Student: The target is HNH endonuclease: MAKDWAEWFYQSQAWKNTRAAYIVHAGGYCERCRREVERGKRSLADMKPIKIVHHKIYLTPENINDPTVSLSFDNLEGVCEEHHNREHKAGKGKRYRFDERGQPVPL

The starting minibinder is: SRVEKERRAAKKHVAHQAKVYKAGLLSYAGFRRNARGYVRLAILQMERAGVDPREVRRAKRTMLDELIAEVLAQ

Predicted structure:
């Protein structure tokens, strides 16, 4: 969780409500597990619940106050601890940075 | 059987959605939509495993409503 400039957002009621609504909308289970099941790489019985909801385009001081970025379901993904941990290890504490065109690029 | 295995896995997920629905956190339409998604995944696994097409067609017709009835009766 970002410490300085984003803490107010992640503790806000707007974010807490959006996160809860998104988990329900997504069906309660990790979206990456679901894609693995769809691709034949995971059994249906082994789908894991959502534990983390993160932004696909990560937040910046510039975009955090734009609810079409910070609170939009289109910019959210729900993942389990397993997939979250894979992502953290690959990114060394960050998932991605965004380039000049707003595209995610690995760190 | 493979049908029973995949049905049991789908039922687990549909039952979880039923609890969220009964708690007032999900509309019936939302519950049914999510349940349909899990049944569809079960059917996909049956197809990949080579389950008899007649059993797959039966599952497509009946599994969603059967599972919904079972989990809401609990």
């Amino acid at each position: 969780m970002a410490k300085d400039w984003a803490e107010w957002f992640y503790q806000s009621q707007a974010w807490k409500n959006t996160r809860a609504a998104y988990i329900v909308h997504a069906g309660g289970y990790c979206e990456r597990c679901r894609r693995e099941v769809e691709r034949g790489k995971r059994s249906l019985a082994d789908m894991k619940p959502i534990k983390i909801v993160h932004h696909k385009i990560y937040l910046t001081p510039e975009n955090i106050n734009d609810p079409t970025v910070s609170l939009s379901f289109d910019n959210l993904e729900g993942v389990c601890e397993e997939h979250h941990n894979r992502e953290h290890k690959a990114g060394k504490g960050k998932r991605y940075r965004f380039d000049e065109r707003g595209q995610p690029v690995p760190l | 059987s493979r049908v029973e295995k995949e049905r049991r896995a789908a039922k687990k997920h549909v039952a979880h959605q039923a609890k969220v629905y009964k708690a007032g956190l999900l509309s019936y339409a939302g519950f049914r939509r999510n349940a349909r998604g899990y049944v569809r995944l079960a059917i996909l696994q049956m197809e990949r495993a080579g389950v008899d097409p007649r059993e797959v067609r039966r599952a497509k017709r009946t599994m969603l409503d059967e599972l919904i009835a079972e989990v809401l009766a609990q």

Tutor: All structures and binding outcomes here are computer predictions, not measurements.

Student: The first step is p.Gln17Thr, in binder helix 1. Gln17 touches target Gly27 and hydrogen-bonds to its backbone. What happens?

Tutor: The modelled interaction gets weaker. Thr17 makes no lasting contact, probably because it is too short to reach that loop.

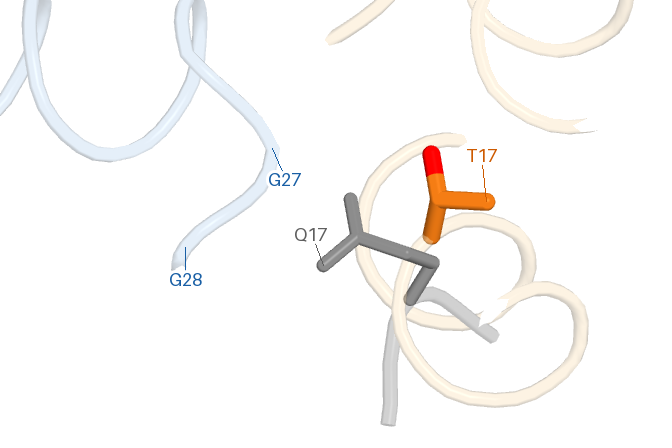
p.Gln17Thr near target Gly27 and Gly28, with the old side chain gray, the new one orange and target residues blue. Throughout, dashed lines are the polar contacts of just the one model drawn; the description keeps to bonds found in a majority of the models.

Student: What about p.Tyr38Phe/p.Leu41Tyr, in helix 2? Tyr38 bonds to the target's Gly27 backbone and touches its Tyr29 and Met47; Leu41 rests against target Val37, Glu38 and Leu44.

Tutor: Predicted affinity is lower. Tyr41 adds target contacts, including a hydrogen bond to Glu38, but Phe38 lacks the hydroxyl that bonds to Gly27, and binder Gln17 loses packing there. Either replacement could be responsible.

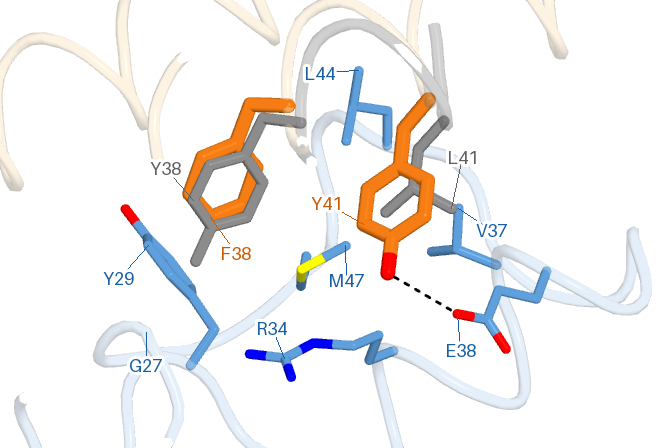
p.Tyr38Phe/p.Leu41Tyr with target Gly27, Tyr29, Glu38 and Leu44.

Student: Next is p.His13Glu/p.Leu25Met. His13, in helix 1, touches and hydrogen-bonds to target Tyr29 and the Leu44 backbone. Leu25, in the loop, grazes target Val24.

Tutor: The modelled interface deteriorates sharply, leaving no reliable placement for the binder. A carboxylate may be costly in that largely nonpolar patch, though its effect is not isolated.

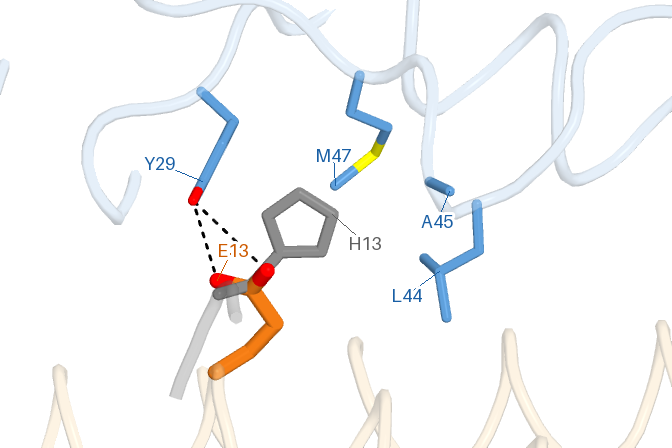
p.His13Glu beside target Tyr29, Leu44 and Met47.

Student: And p.His13Phe/p.Gln17Arg, replacing the partners of target Tyr29, Leu44 and Gly27?

Tutor: Predicted affinity hardly changes. Phe13 gives up hydrogen bonds but touches target Tyr29, Leu44 and Met47, while Arg17 bonds to the target backbone at Val24 and Gly27. Binder Leu26 loses its contact, so gains and losses may cancel.

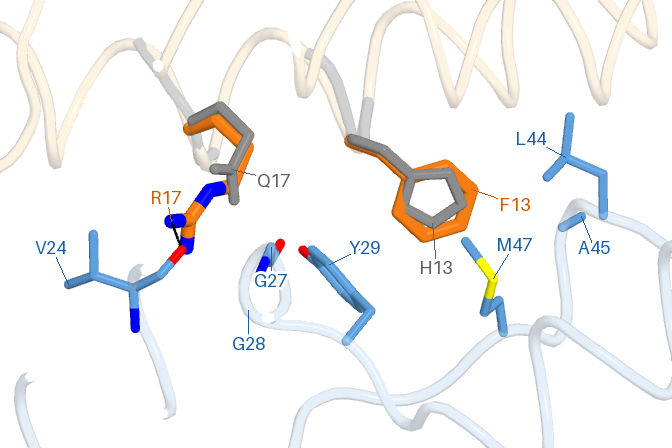
p.His13Phe/p.Gln17Arg with target Val24, Gly27, Tyr29 and Leu44.

Student: Ala42, in helix 2, only brushes target Leu44. What does p.Ala42Val do?

Tutor: The modelled interaction stays about the same. Val42 remains peripheral. Binder Glu6 gains target contacts while His13, His16 and Tyr38 lose some, with no evident net benefit.

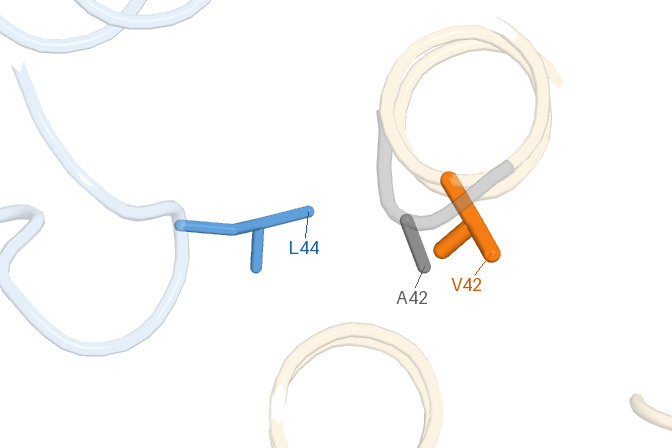
p.Ala42Val near target Leu44.

Student: In the loop, Leu26 lies against target Val24, which Leu25 skims. How does p.Leu25Lys/p.Leu26Ala fare?

Tutor: The modelled interface improves, and this becomes the working design. Both new residues merely graze target Val24, so their contacts do not explain the gain. Binder Arg33 now bonds to the target's His25 backbone, perhaps reflecting a small repositioning.

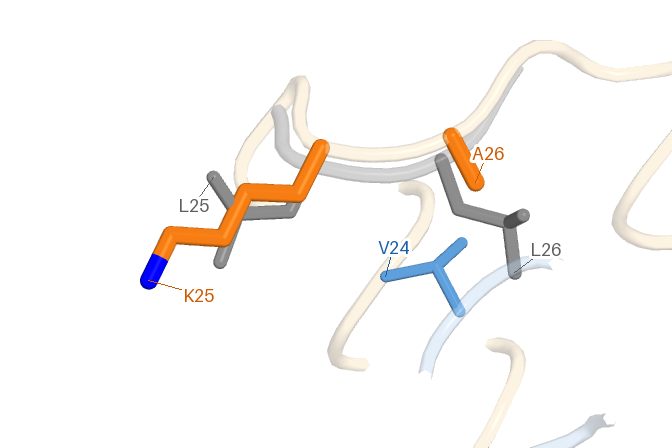
p.Leu25Lys/p.Leu26Ala beside target Val24.

Student: Now p.Ala10Val/p.Leu41Asp. Ala10, in helix 1, is at the fringe of target Leu44; Leu41 contacts target Arg34, Val37, Glu38 and Leu44.

Tutor: Predicted affinity is far lower, and the binding arrangement becomes uncertain. Asp41 would put a negative charge beside nonpolar groups and target Glu38, a plausible cause, although Val10 may contribute.

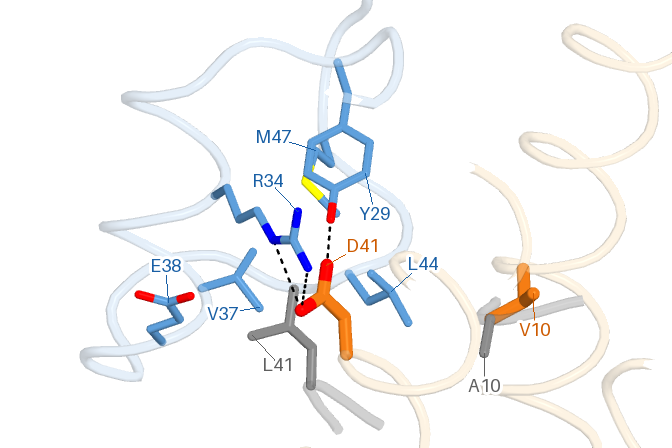
p.Ala10Val/p.Leu41Asp with target Arg34, Val37, Glu38 and Leu44.

Student: What of p.Tyr38Arg/p.Leu41Ile? The old pair spans the target from Gly27 and Tyr29 to Val37 and Leu44.

Tutor: The modelled interaction gets much weaker, with no dependable docking position. Arginine brings charge in place of an aromatic ring, and isoleucine branches closer to the backbone than leucine. Either might spoil the fit.

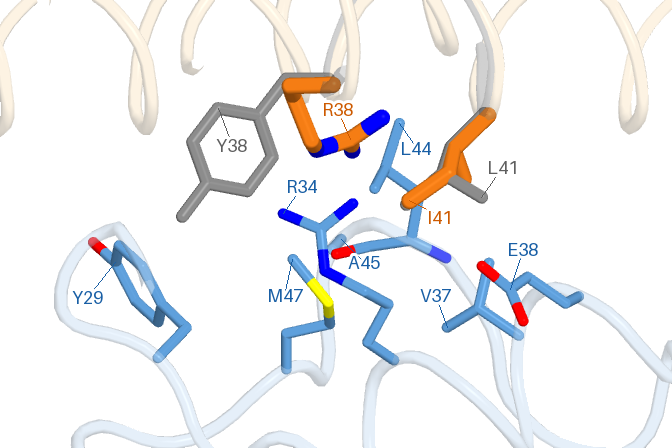
p.Tyr38Arg/p.Leu41Ile laid onto the earlier design's pose, with target Tyr29, Arg34, Val37 and Leu44.

Student: Then comes p.Val20Ile/p.Arg33Leu. Val20, in helix 1, meets target Val24; Arg33, in helix 2, bonds to the target's His25 backbone.

Tutor: The modelled interface deteriorates. Ile20 still meets target Val24, but Leu33 cannot supply that hydrogen bond, and binder Asn34 loses packing against target Gly27. A looser hold on this region may be the reason.

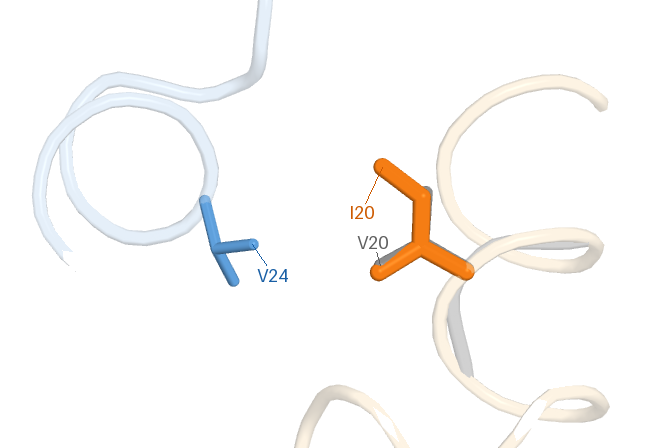
p.Val20Ile against target Val24.

Student: In helix 1, Ala9 sits against target Leu44 and Ala45, and His16 against target Tyr29. What follows from p.Ala9Val/p.His16Glu?

Tutor: A large drop in predicted affinity. Val9 keeps both partners, but Glu16 scarcely reaches target Tyr29, and binder Gln45 loses a bond to the target's Val37 backbone. Losing ring-to-ring contact may matter, as may crowding by valine.

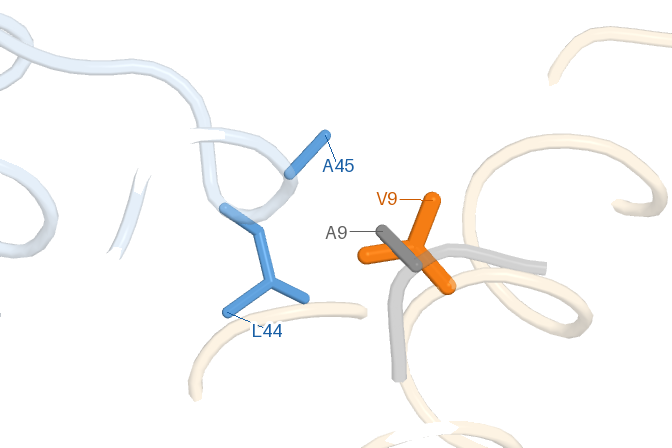
p.Ala9Val with target Leu44 and Ala45.

Student: How about p.Ala26Leu/p.Asn34His? Ala26 brushes target Val24. Asn34, in helix 2, bonds to that residue's backbone and touches target Gly27.

Tutor: The modelled interaction gets stronger, so both replacements enter the working design. Restored Leu26 covers target Val24 again. His34 still touches target Gly27 and bonds to the His25 backbone, while binder Arg33 lets go. Added packing and the new bonding partner could both help.

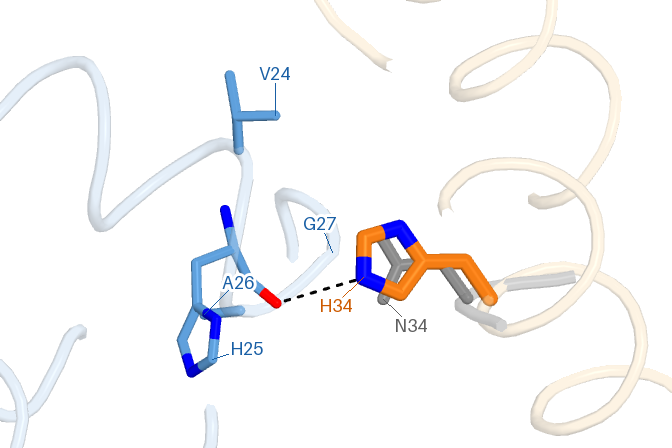
p.Asn34His with target Val24, His25, Ala26 and Gly27.

Student: Consider p.Ala10Phe/p.Tyr38Trp. Ala10 skims target Leu44, while Tyr38 bonds to target Gly27 and touches Tyr29 and Met47.

Tutor: Predicted affinity is lower. Phe10 stays marginal. Trp38 contacts target Tyr29, Leu44 and Met47 but loses the Gly27 bond, suggesting that a bigger ring does not make up for the hydroxyl.

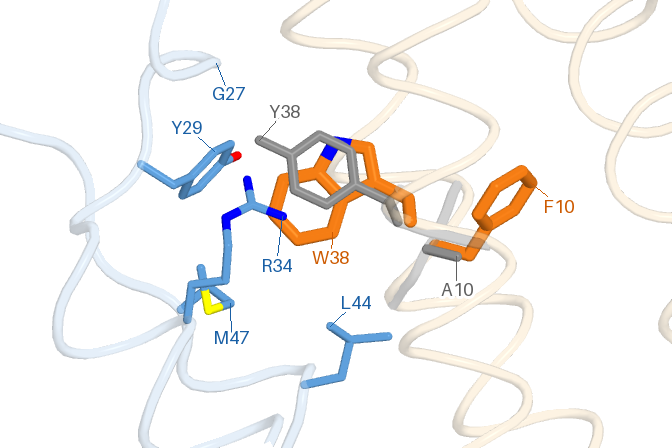
p.Ala10Phe/p.Tyr38Trp with target Gly27, Tyr29, Leu44 and Met47.

Student: And p.His34Ile/p.Arg48Glu? His34 bonds to the target's His25 backbone. Arg48, in helix 2, bonds to the target backbone at Val37 and Glu38 and touches Arg39 and Gly40.

Tutor: The modelled interface deteriorates. Ile34 retains only contact with target Gly27, and Glu48 just grazes target Gly40. Neither side chain can donate to backbone carbonyls, and new bonds from binder Arg33 and Gln45 apparently do not compensate.

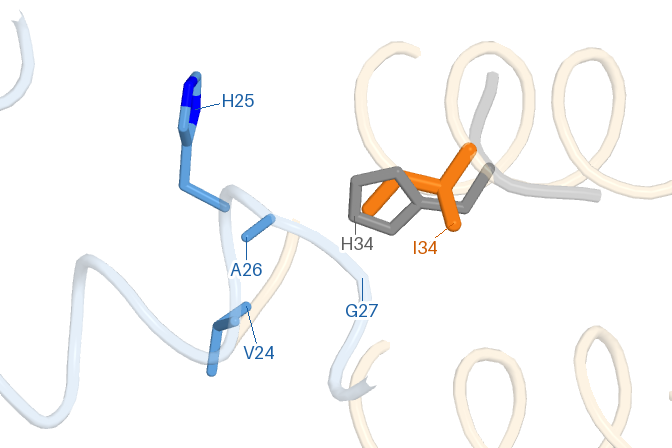
p.His34Ile near target Val24, His25 and Gly27.

Student: What does p.His13Leu do alone? His13 currently touches target Tyr29, Leu44 and Met47, hydrogen-bonding to Tyr29 and the Leu44 backbone.

Tutor: Predicted affinity is higher, and Leu13 joins the working design. It touches the same residues without hydrogen bonds, though binder Tyr38 loses its packing against target Tyr29 and Met47. The patch seems to prefer a nonpolar partner, consistent with the poor glutamate variant and the tolerated phenylalanine one.

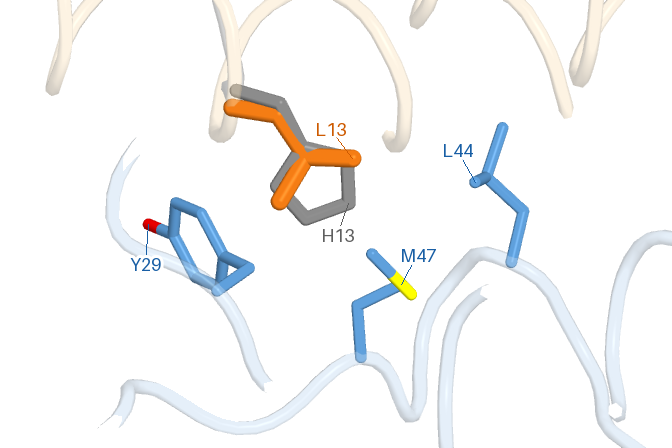
p.His13Leu among target Tyr29, Leu44 and Met47.

Student: The binder's own Leu44, in helix 2, leans on target Glu38. What about p.Leu44Arg?

Tutor: The modelled interaction is essentially unchanged. Arg44 makes only glancing contact with target Glu38 and forms no salt bridge. Nearby opposite charges need not pair.

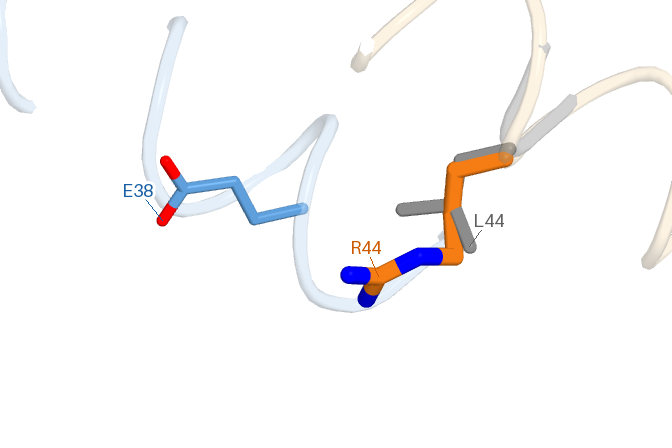
p.Leu44Arg in the binder, near target Glu38.

Student: Lys12, in helix 1, is just within reach of target Tyr29. How does p.Lys12Arg compare?

Tutor: Predicted affinity holds about level, so Lys12 stays. Arg12 bonds to the target backbone at Ala45 and Met47, but those bonds may only replace ones to water.

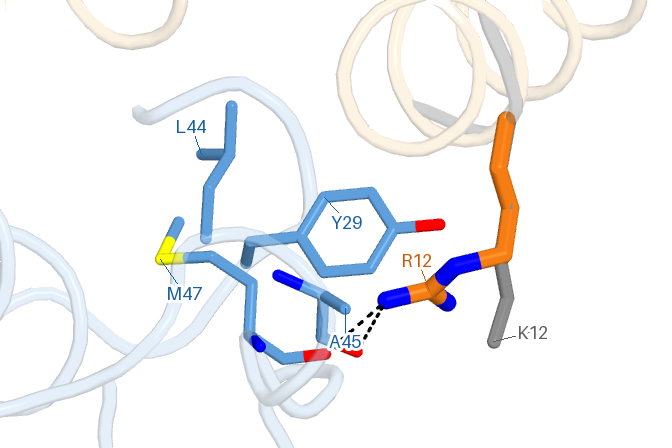
p.Lys12Arg with target Tyr29, Ala45 and Met47.

Student: And p.Ala9Met/p.Tyr38Gly? Ala9 meets target Leu44 and Ala45, and Tyr38 bonds to the target's Gly27 backbone.

Tutor: The modelled interaction gets weaker. Met9 keeps both partners and binder Leu41 gains target Met47, but Gly38 loses the bond and only brushes target Leu44. Glycine may also destabilize the helix, though the replacements are not separated.

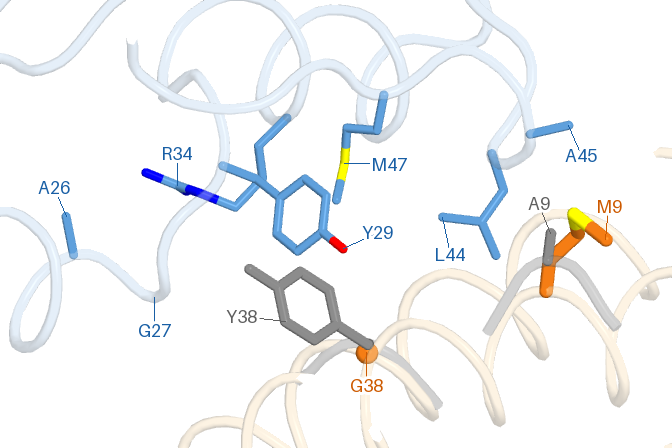
p.Ala9Met/p.Tyr38Gly with target Gly27, Tyr29, Leu44 and Ala45.

Student: Which design is best overall?

Tutor: The one carrying p.His13Leu/p.Leu25Lys/p.Asn34His, with a confidently modelled interface and far higher predicted affinity than the start: SRVEKERRAAKKLVAHQAKVYKAGKLSYAGFRRHARGYVRLAILQMERAGVDPREVRRAKRTMLDELIAEVLAQ

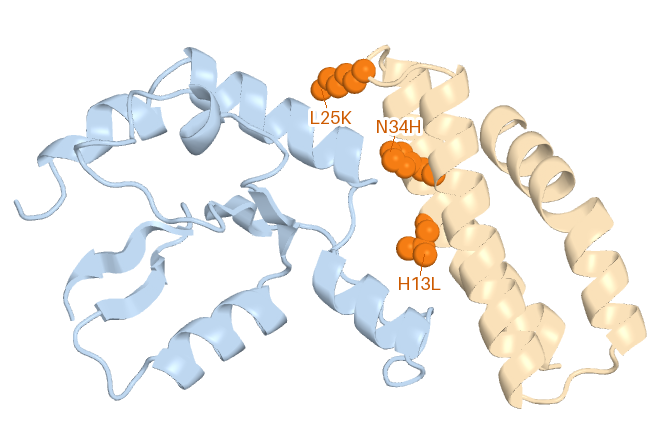
The final complex, target pale blue and binder pale orange, with side chains that differ from the start as orange spheres.

Student: What does this target want from a binder?

Tutor: The predictions favor nonpolar packing flanked by hydrogen bonds to the target backbone. Binder Leu13 fits target Tyr29, Leu44 and Met47, with small Ala9 and the His16 ring alongside. Binder Leu41 meets target Val37 and Leu44, while Val20 and Leu26 cover target Val24.

The bonding positions appear to need donors with enough reach: binder Gln17 and Tyr38 for target Gly27, His34 for target Val24 and His25, and Gln45 and Arg48 for the target's Val37–Glu38 stretch.

The predictions argue against shortening binder Gln17, replacing Tyr38 or Leu41, and putting acidic residues at 13, 16, 41 or 48, although all but the first warning rest on paired replacements. Extra bulk at binder position 42, or arginine at 12 or 44, brings no predicted gain.